Interviewer: How does a binder hold on to a surface crowded with carboxylates, which are already well served by water? That is the problem at this site on a ribosomal subunit interface protein from the Parcubacteria group, and the binder is a nanobody.

The target sequence is: MKFIIRSSDVKISEDLKDYTEKRIAKLEKFLENVDPDLIEVLVEFARVVGGQKQGEIFEAHINLKIPGKFFRSEVKNENLFSLIDDAKEELEEEIRKFKTKKETLFRRGARSIKKLYGISPLARFRKNK

The starting nanobody is: EVQLVESGGGLVQPGGSLRLSCTTSTSILSLYTMGWYRQAPGKQRELVASILRNGAIFYADSMKGRFTISRDNARNTVFLEMNNLTTEDTAVYYCNAQLRIGRGYLDHYWGQGTQVTVSS

In silico complex, binder last:
């Protein structure tokens, strides 16, 4: 898994960088059919408009790209480290939805193909039986 | 709804120590990301320390080595041990709890705060 972690207005400490890479890399187990070297992750941190008495709010935009698909998470939190856990959970949910939707569409497509072949009279296609 | 009550603040001399407590109304503290924040007069609230849901612990750079966050799941309580205090540590300290309830949705709970004053 290849990471690019950047920001124009948030200091990215070694702790934040290390935590980000460690946590997002856990998503590899949900992408078992993808070569890890083909997984690319772009993480962008930013400050959200301040002015609240509760202090600064940060956001993270994370794009996880695999061949033919990408997954995106956008999260906000007062805690830069919590952003990463929130984003990981969102990306994990998106990956699970993608896998389930792909399986459902495959089953519907296969069923539709069977229906089309079944509409064709068996007498037309039973020349070998 | 989670309620948070901070205690243990007070007046202390430079170089002194304090232990803050945050008692929570939840029966399952381990589901929450817990944090201590502080707000000095004229400044924005800033993160001091946190314990994430997965147990990972983080400190702001200026607090490393001086402050220790911990939790007692049996008592539903989070602690902040503060050592080698300076006048720059004077602030209202707040406990924070976060619970993820769905995609893109977090509940945030704040205590009322406890005053820490470091003065010679």
């Amino acid at each position: 898994m290849k990471f690019i972690i950047r920001s124009s207005d948030v200091k990215i400490s070694e702790d934040l960088k290390d935590y980000t890479e460690k946590r997002i890399a856990k998503l590899e187990k949900f992408l078992e059919n993808v070569d890890p070297d083909l997984i690319e992750v772009l993480v962008e941190f930013a400050r959200v408009v301040g002015g609240q008495k509760q202090g600064e709010i940060f956001e993270a935009h994370i794009n996880l790209k695999i061949p033919g698909k990408f997954f995106r998470s956008e999260v906000k939190n007062e805690n830069l480290f919590s952003l990463i856990d929130d984003a990981k959970e969102e990306l994990e949910e998106e990956i699970r939805k993608f896998k389930t939707k792909k399986e459902t569409l495959f089953r519907r497509g296969a069923r539709s193909i069977k229906k089309l072949y079944g509409i064709s009279p068996l007498a037309r296609f039973r020349k070998n039986k | 709804e989670v309620q948070l009550v901070e205690s243990g603040g007070g007046l202390v001399q430079p170089g002194g120590s304090l232990r803050l407590s945050c008692t929570t109304s939840t029966s399952i503290l381990s589901l929450y990301t817990m944090g201590w924040y502080r707000q000095a007069p004229g400044k924005q609230r800033e993160l001091v320390a946190s314990i994430l849901r997965n147990g990972a612990i983080f400190y702001a750079d200026s607090m490393k080595g001086r402050f220790t966050i911990s939790r007692d799941n049996a008592r539903n309580t989070v602690f902040l041990e503060m050592n080698n205090l300076t006048t720059e540590d004077t602030a209202v300290y707040y406990c924070n709890a976060q619970l993820r309830i769905g995609r893109g949705y977090l509940d945030h709970y704040w205590g009322q705060g406890t005053q820490v004053t470091v003065s010679s």

Designer: Any polar group it buries needs a partner to replace that water. The site spans acidic helices, an aromatic patch at Tyr19 and Phe81, and a polar stretch from Asn77 to Asn79. All structures and outcomes here are computed rather than measured, so read every effect on binding as a prediction. Numbering runs sequentially along each chain, without an antibody scheme.

Interviewer: What happens when a candidate changes asparagine 54 to lysine, in CDR2?

Designer: It comes out behind in the prediction. The binder's Asn54 hydrogen-bonds to the target's Tyr19, and with lysine the complex has no reliably modelled arrangement. A positive charge might seem suited to an acidic target, but this spot probably favors the short amide. Asn54 stays.

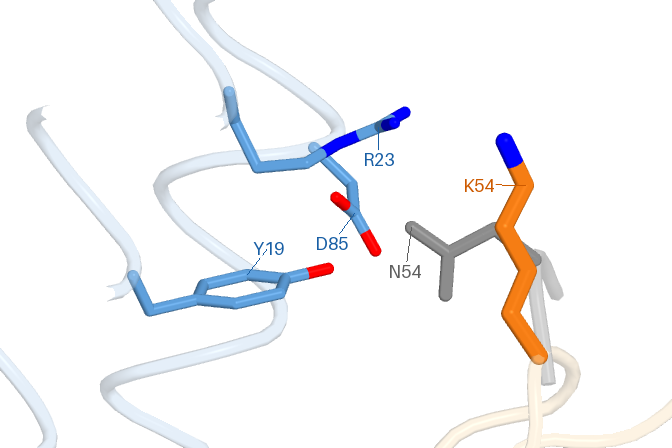
Asparagine 54 to lysine, with the old side chain in gray, the new one in orange, and the target's Tyr19, Arg23 and Asp85 in blue. In every panel, a dashed line is a polar contact in that particular model; the description keeps to bonds found in a majority of the models.

Interviewer: And alanine 56 to threonine, in the same loop?

Designer: That is predicted to be deleterious. Ala56 rests against the target's Tyr19, whereas the threonine candidate cannot be placed with confidence. A branched, more polar side chain may fit poorly beside the ring, so the alanine is kept.

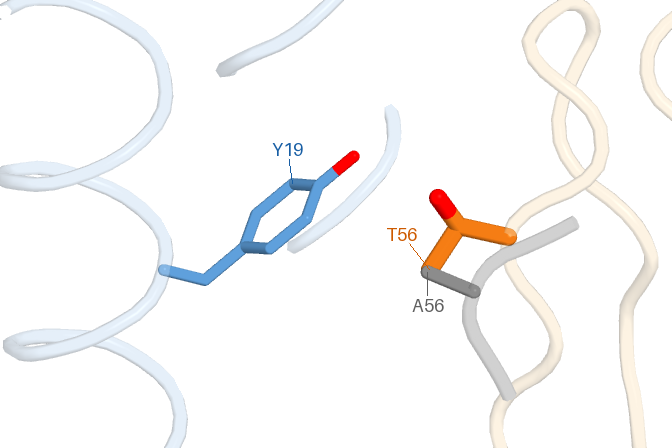
Alanine 56 to threonine, shown with the target's Tyr19.

Interviewer: In CDR3, how does glycine 102 to arginine fare?

Designer: It comes out ahead in the prediction and enters the parent sequence, the running best on which each candidate is built. Neither residue holds a steady contact with the target, although the binder's framework Arg45 gains a salt bridge to the target's Glu78. Extra positive charge or a less flexible loop might help, but no direct contact explains the result.

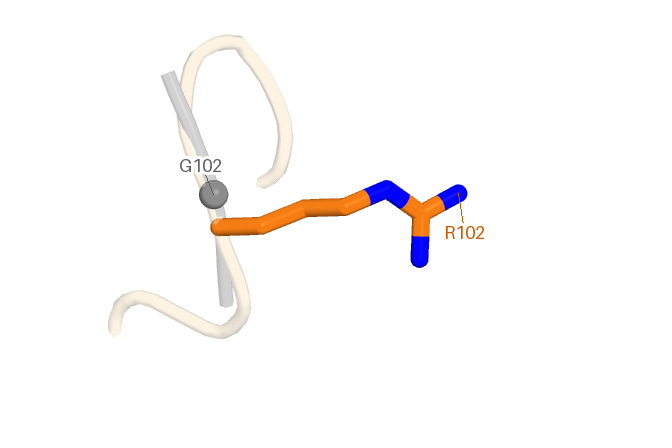
Glycine 102 to arginine, with no target residue near enough to be drawn.

Interviewer: What about glutamine 98 to asparagine with leucine 106 to glycine, both in CDR3?

Designer: The pair is predicted to be deleterious and is dropped. Asn98 preserves the hydrogen bond to the target's Asn77, while Gly106 gives up leucine's faint contact with Asn77 and Asp86. New contacts appear elsewhere, including the binder's Tyr105 against the target's Ile57 and Lys76. However, the binder's Arg45 loses its bridge, and its Arg103 no longer lies against the target's Glu94. Neither edit can be blamed alone.

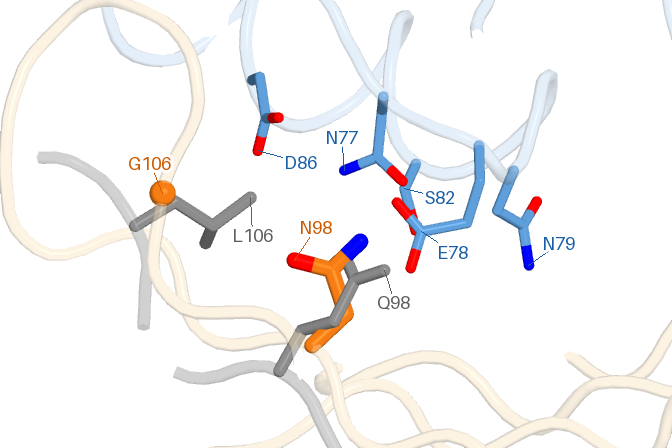
Glutamine 98 to asparagine and leucine 106 to glycine, with the target's Asn77, Glu78, Asn79, Ser82 and Asp86.

Interviewer: Suppose a candidate combines phenylalanine 58 to isoleucine in CDR2 with arginine 103 to tyrosine in CDR3.

Designer: It falls far behind in the prediction. In the parent sequence, Phe58 lies against the target's Asp15, Tyr19 and Phe81. Arg103 runs along the target's Glu90 and Glu94 and pairs with the latter, despite the like charge of nearby Lys97. The candidate has no dependable pose. Losing the phenyl ring, the charge or both could be responsible, and both original residues stay.

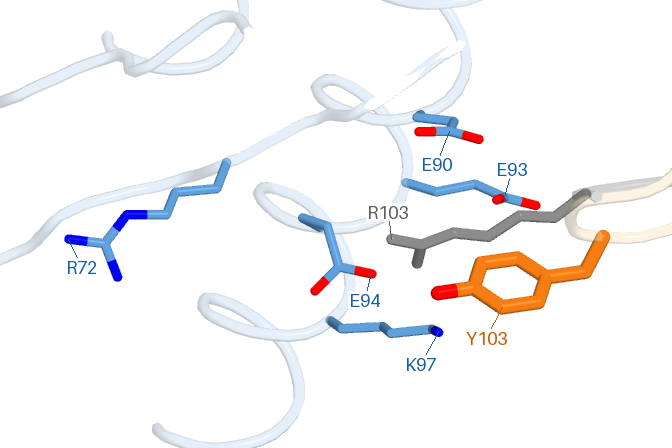
Arginine 103 to tyrosine, with the target's Arg72, Glu90, Glu93, Glu94 and Lys97.

Interviewer: What does arginine 100 to asparagine do in CDR3?

Designer: It is predicted to be strongly deleterious. Arg100 forms salt bridges with Asp86, Glu89 and Glu90 on a target helix, and no convincing complex emerges with asparagine. A short, neutral amide presumably lacks both the reach and the charge to serve that cluster. The arginine remains.

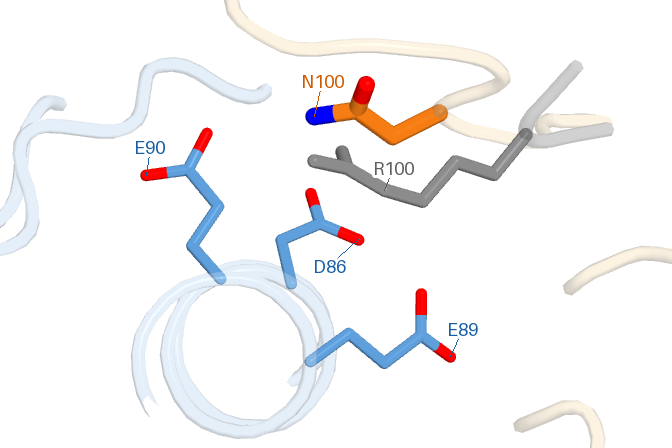
Arginine 100 to asparagine, with the target's Asp86, Glu89 and Glu90.

Interviewer: Back in CDR2, what about serine 50 to alanine?

Designer: That candidate comes out far behind in the prediction and is set aside. Ser50 hydrogen-bonds to the target's Asn79, and with alanine the binder's placement becomes uncertain. Since the edit removes only a hydroxyl, that small polar group appears to matter a great deal.

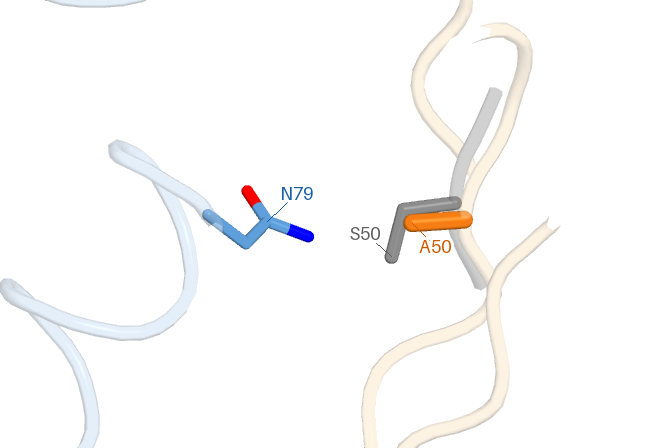
Serine 50 to alanine, shown with the target's Asn79.

Interviewer: Take leucine 29 to phenylalanine in CDR1, plus isoleucine 101 to arginine, leucine 106 to serine and histidine 108 to serine in CDR3. How do they fare?

Designer: Together they are predicted to be deleterious, so none is kept. Positions 29 and 101 make no lasting target contact before or after. Ser106 and Ser108 replace glancing contacts with hydrogen bonds to the target's Asp86 and Glu78, respectively. Meanwhile, the binder's Arg45 loses its bridge to Glu78, and its Asp61 comes close to the target's Asp15, a like charge. Those costs may outweigh the new bonds.

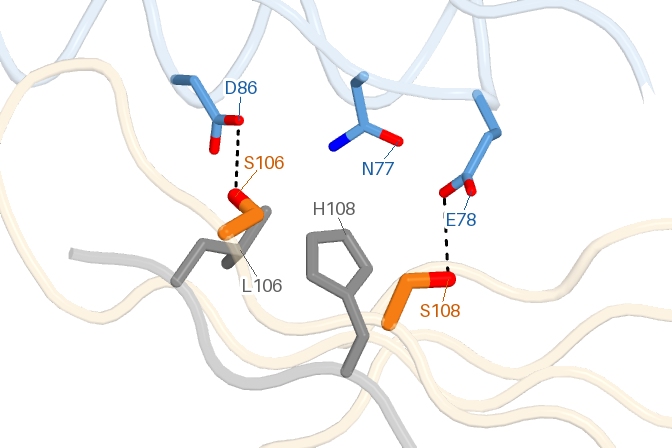
Leucine 106 to serine and histidine 108 to serine, with the target's Asn77, Glu78 and Asp86.

Interviewer: And serine 50 to phenylalanine?

Designer: This is predicted to be strongly deleterious. The hydroxyl that bonds to the target's Asn79 is gone, and the modelled pose is unreliable. The ring might also crowd the site, but alanine fares badly without adding bulk, so the missing hydroxyl is the simplest shared explanation. Ser50 stays.

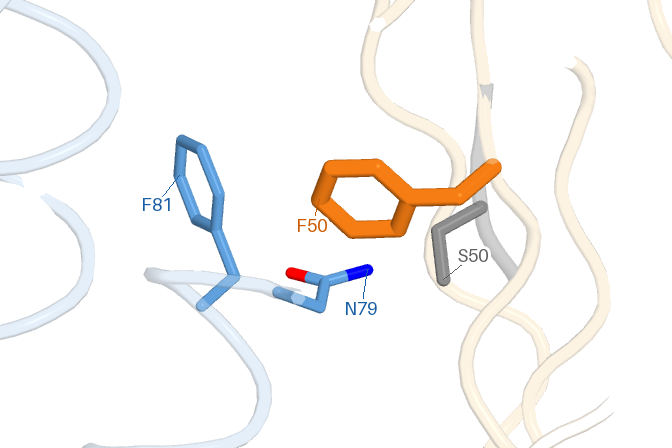
Serine 50 to phenylalanine, with the target's Asn79 and Phe81.

Interviewer: What comes of glutamine 98 to tyrosine with leucine 106 to asparagine?

Designer: The pair is predicted to be beneficial, and both edits join the parent sequence. Tyr98 keeps the hydrogen bond to the target's Asn77, adds one to Asp86, and settles against Asn77, Ser82 and Asp86. Asn106 loses leucine's light touch on the target, while the binder's His108 gains a hydrogen bond to Asn77. A broad ring with a polar tip plausibly suits this surface, though this candidate cannot separate the two edits.

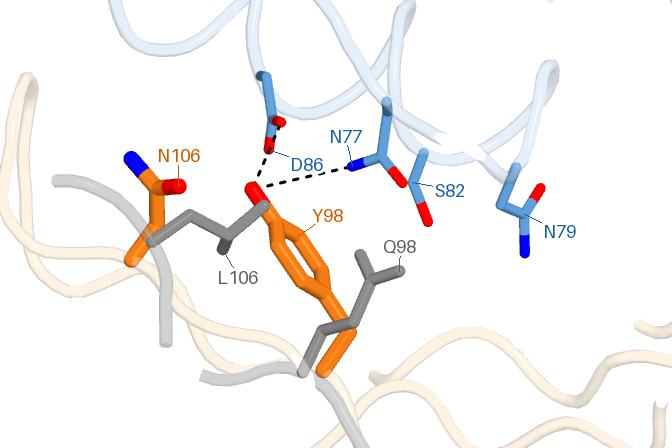
Glutamine 98 to tyrosine and leucine 106 to asparagine, with the target's Asn77, Asn79, Ser82 and Asp86.

Interviewer: From there, what about asparagine 106 to tyrosine?

Designer: It is predicted to be neutral, so Asn106 remains. Tyr106 only grazes the target's Glu90. The binder's Arg100 gains a salt bridge to the target's Glu93 while His108 loses its bond to Asn77, and these shifts may roughly cancel.

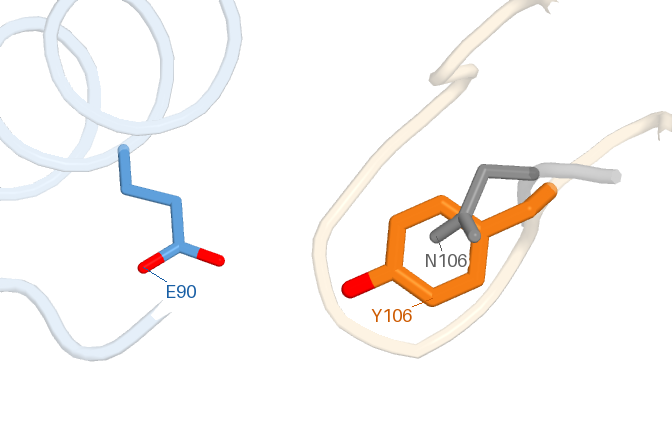
Asparagine 106 to tyrosine, shown with the target's Glu90.

Interviewer: Consider isoleucine 28 to aspartate in CDR1, arginine 53 to lysine in CDR2, and leucine 99 to arginine with histidine 108 to asparagine in CDR3.

Designer: That candidate comes out ahead in the prediction and becomes the parent sequence. The edited residues explain little. Positions 28 and 99 have no steady target contact either way, Lys53 brushes the target's Glu89 as arginine does, and Asn108 loses the bond to the target's Asn77. Elsewhere, the binder's Leu47 now meets the target's Asn79, and Arg100 lies against Glu89 and bridges to Glu93, though the binder's Lys64 loses its bridge to the target's Asp15. The benefit may be indirect, and no single edit earns the credit.

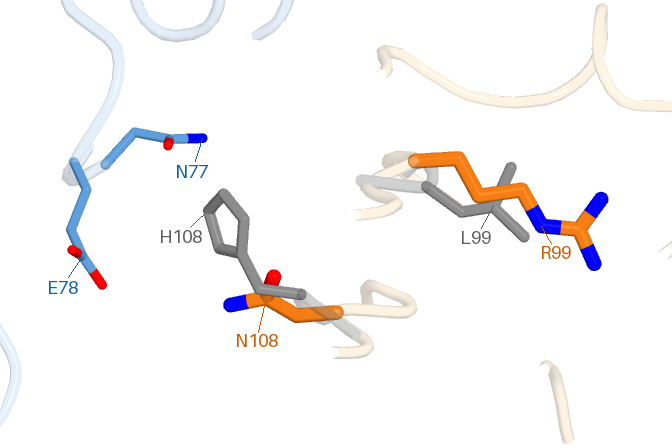
Histidine 108 to asparagine and leucine 99 to arginine, with the target's Asn77 and Glu78.

Interviewer: How about tyrosine 98 to threonine with arginine 103 to lysine?

Designer: The prediction puts it far behind, and the parent sequence stands. Thr98 merely skims the target's Asn77 and Ser82, giving up tyrosine's packing and its hydrogen bond to Asp86. Lys103 still touches the target's Glu90 and bridges to Glu94, but lacks arginine's bridge to Glu90. The binder's Arg45 and Leu47 also lose their contacts with the target's Glu78 and Asn79. Both replacements seem to span less of the helix, and either could contribute.

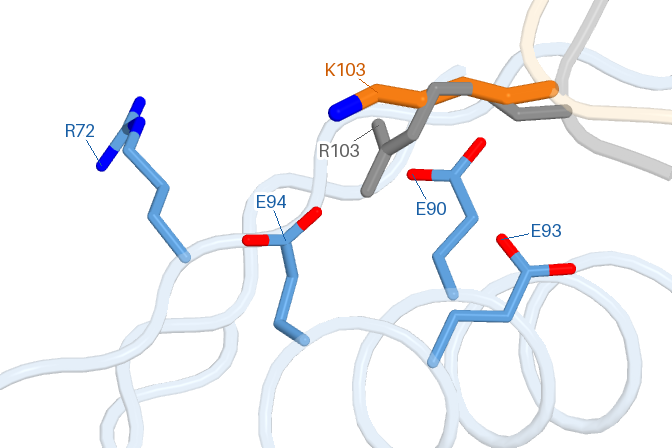
Arginine 103 to lysine, with the target's Arg72, Glu90, Glu93 and Glu94.

Interviewer: What happens with aspartate 28 to isoleucine, alongside arginine 102 to serine, tyrosine 105 to aspartate and asparagine 106 to serine in CDR3?

Designer: The set is predicted to be neutral and is not carried forward. Arg102's marginal contact with the target's Glu93 disappears, the other edited positions remain without steady contacts, and the binder's Tyr98 gains packing against the target's Asn77. CDR3 becomes less positive at no evident cost, which suggests that where a charge sits matters more than the loop's total.

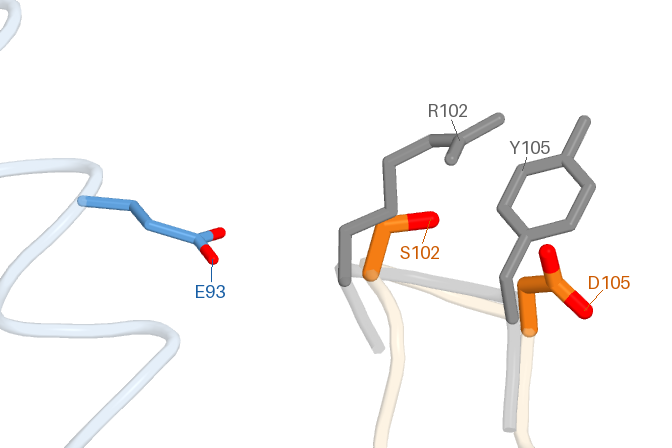
Arginine 102 to serine and tyrosine 105 to aspartate, with the target's Glu93.

Interviewer: And tyrosine 98 to glycine?

Designer: It is predicted to be strongly deleterious, so tyrosine stays. Gly98 replaces neither the packing against the target's Ser82 and Asp86 nor the hydrogen bond to Asp86. The binder's Leu47 also leaves the target's Asn79, although Lys64 regains its bridge to Asp15. This single edit isolates the importance of Tyr98, with glycine's flexibility possibly adding to the cost.

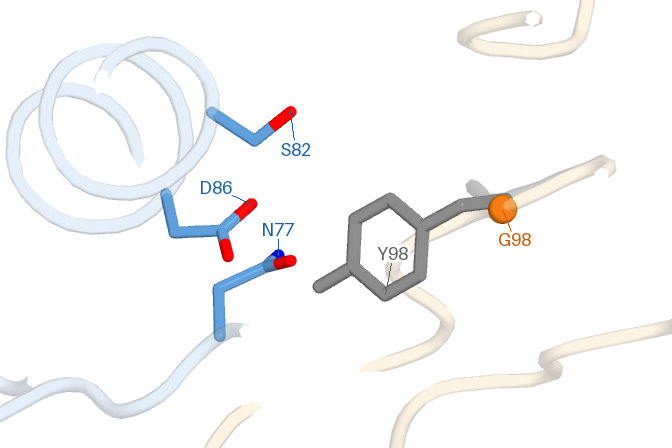
Tyrosine 98 to glycine, with the target's Asn77, Ser82 and Asp86.

Interviewer: Which candidate is the best overall?

Designer: The one carrying Asp28, Lys53, Tyr98, Arg99, Arg102, Asn106 and Asn108. It comes out far ahead of the start in the prediction, with a confidently modelled interface.

Its sequence is: EVQLVESGGGLVQPGGSLRLSCTTSTSDLSLYTMGWYRQAPGKQRELVASILKNGAIFYADSMKGRFTISRDNARNTVFLEMNNLTTEDTAVYYCNAYRRIRRGYNDNYWGQGTQVTVSS

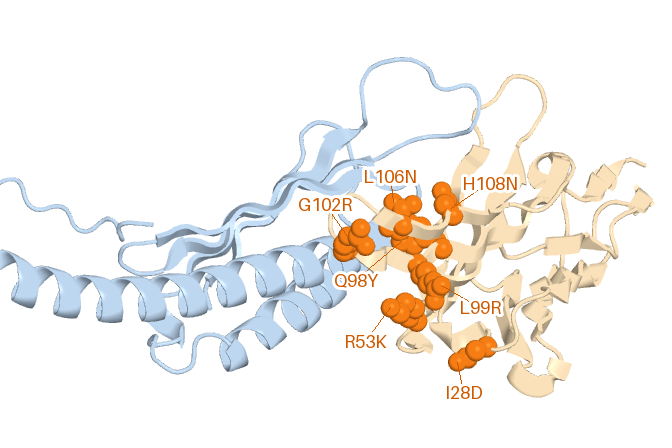
The whole final complex, with the target in pale blue, the binder in pale orange, and side chains that differ from the start as orange spheres.

Interviewer: So what does this target want from a binder?

Designer: Along the acidic helix, the predictions favor long, positive side chains: the binder's Arg100 against the target's Glu89, Glu90 and Glu93, and Arg103 against Glu90 and Glu94. The case for Arg100 is firmer, because position 103 is never edited alone. Beside them, they favor tyrosine at 98, offering a ring and a hydrogen bond where the target presents Ser82 and Asp86.

In CDR2, they favor small polar partners, Ser50 for the target's Asn79 and Asn54 for its Tyr19, with hydrophobic Leu52 and Phe58 covering the target's Tyr19 and Phe81. The framework contributes too, with Arg45 and Trp110 meeting the target's Glu78, though no edit tests them.

The predictions argue against removing the hydroxyl at binder position 50, putting lysine at 54 or threonine at 56, and shortening the side chains at 98 or 100. Position 106 appears more tolerant. Extra charges and hydrogen bonds are not reliably favored in themselves, so each has to be weighed against the contacts it displaces.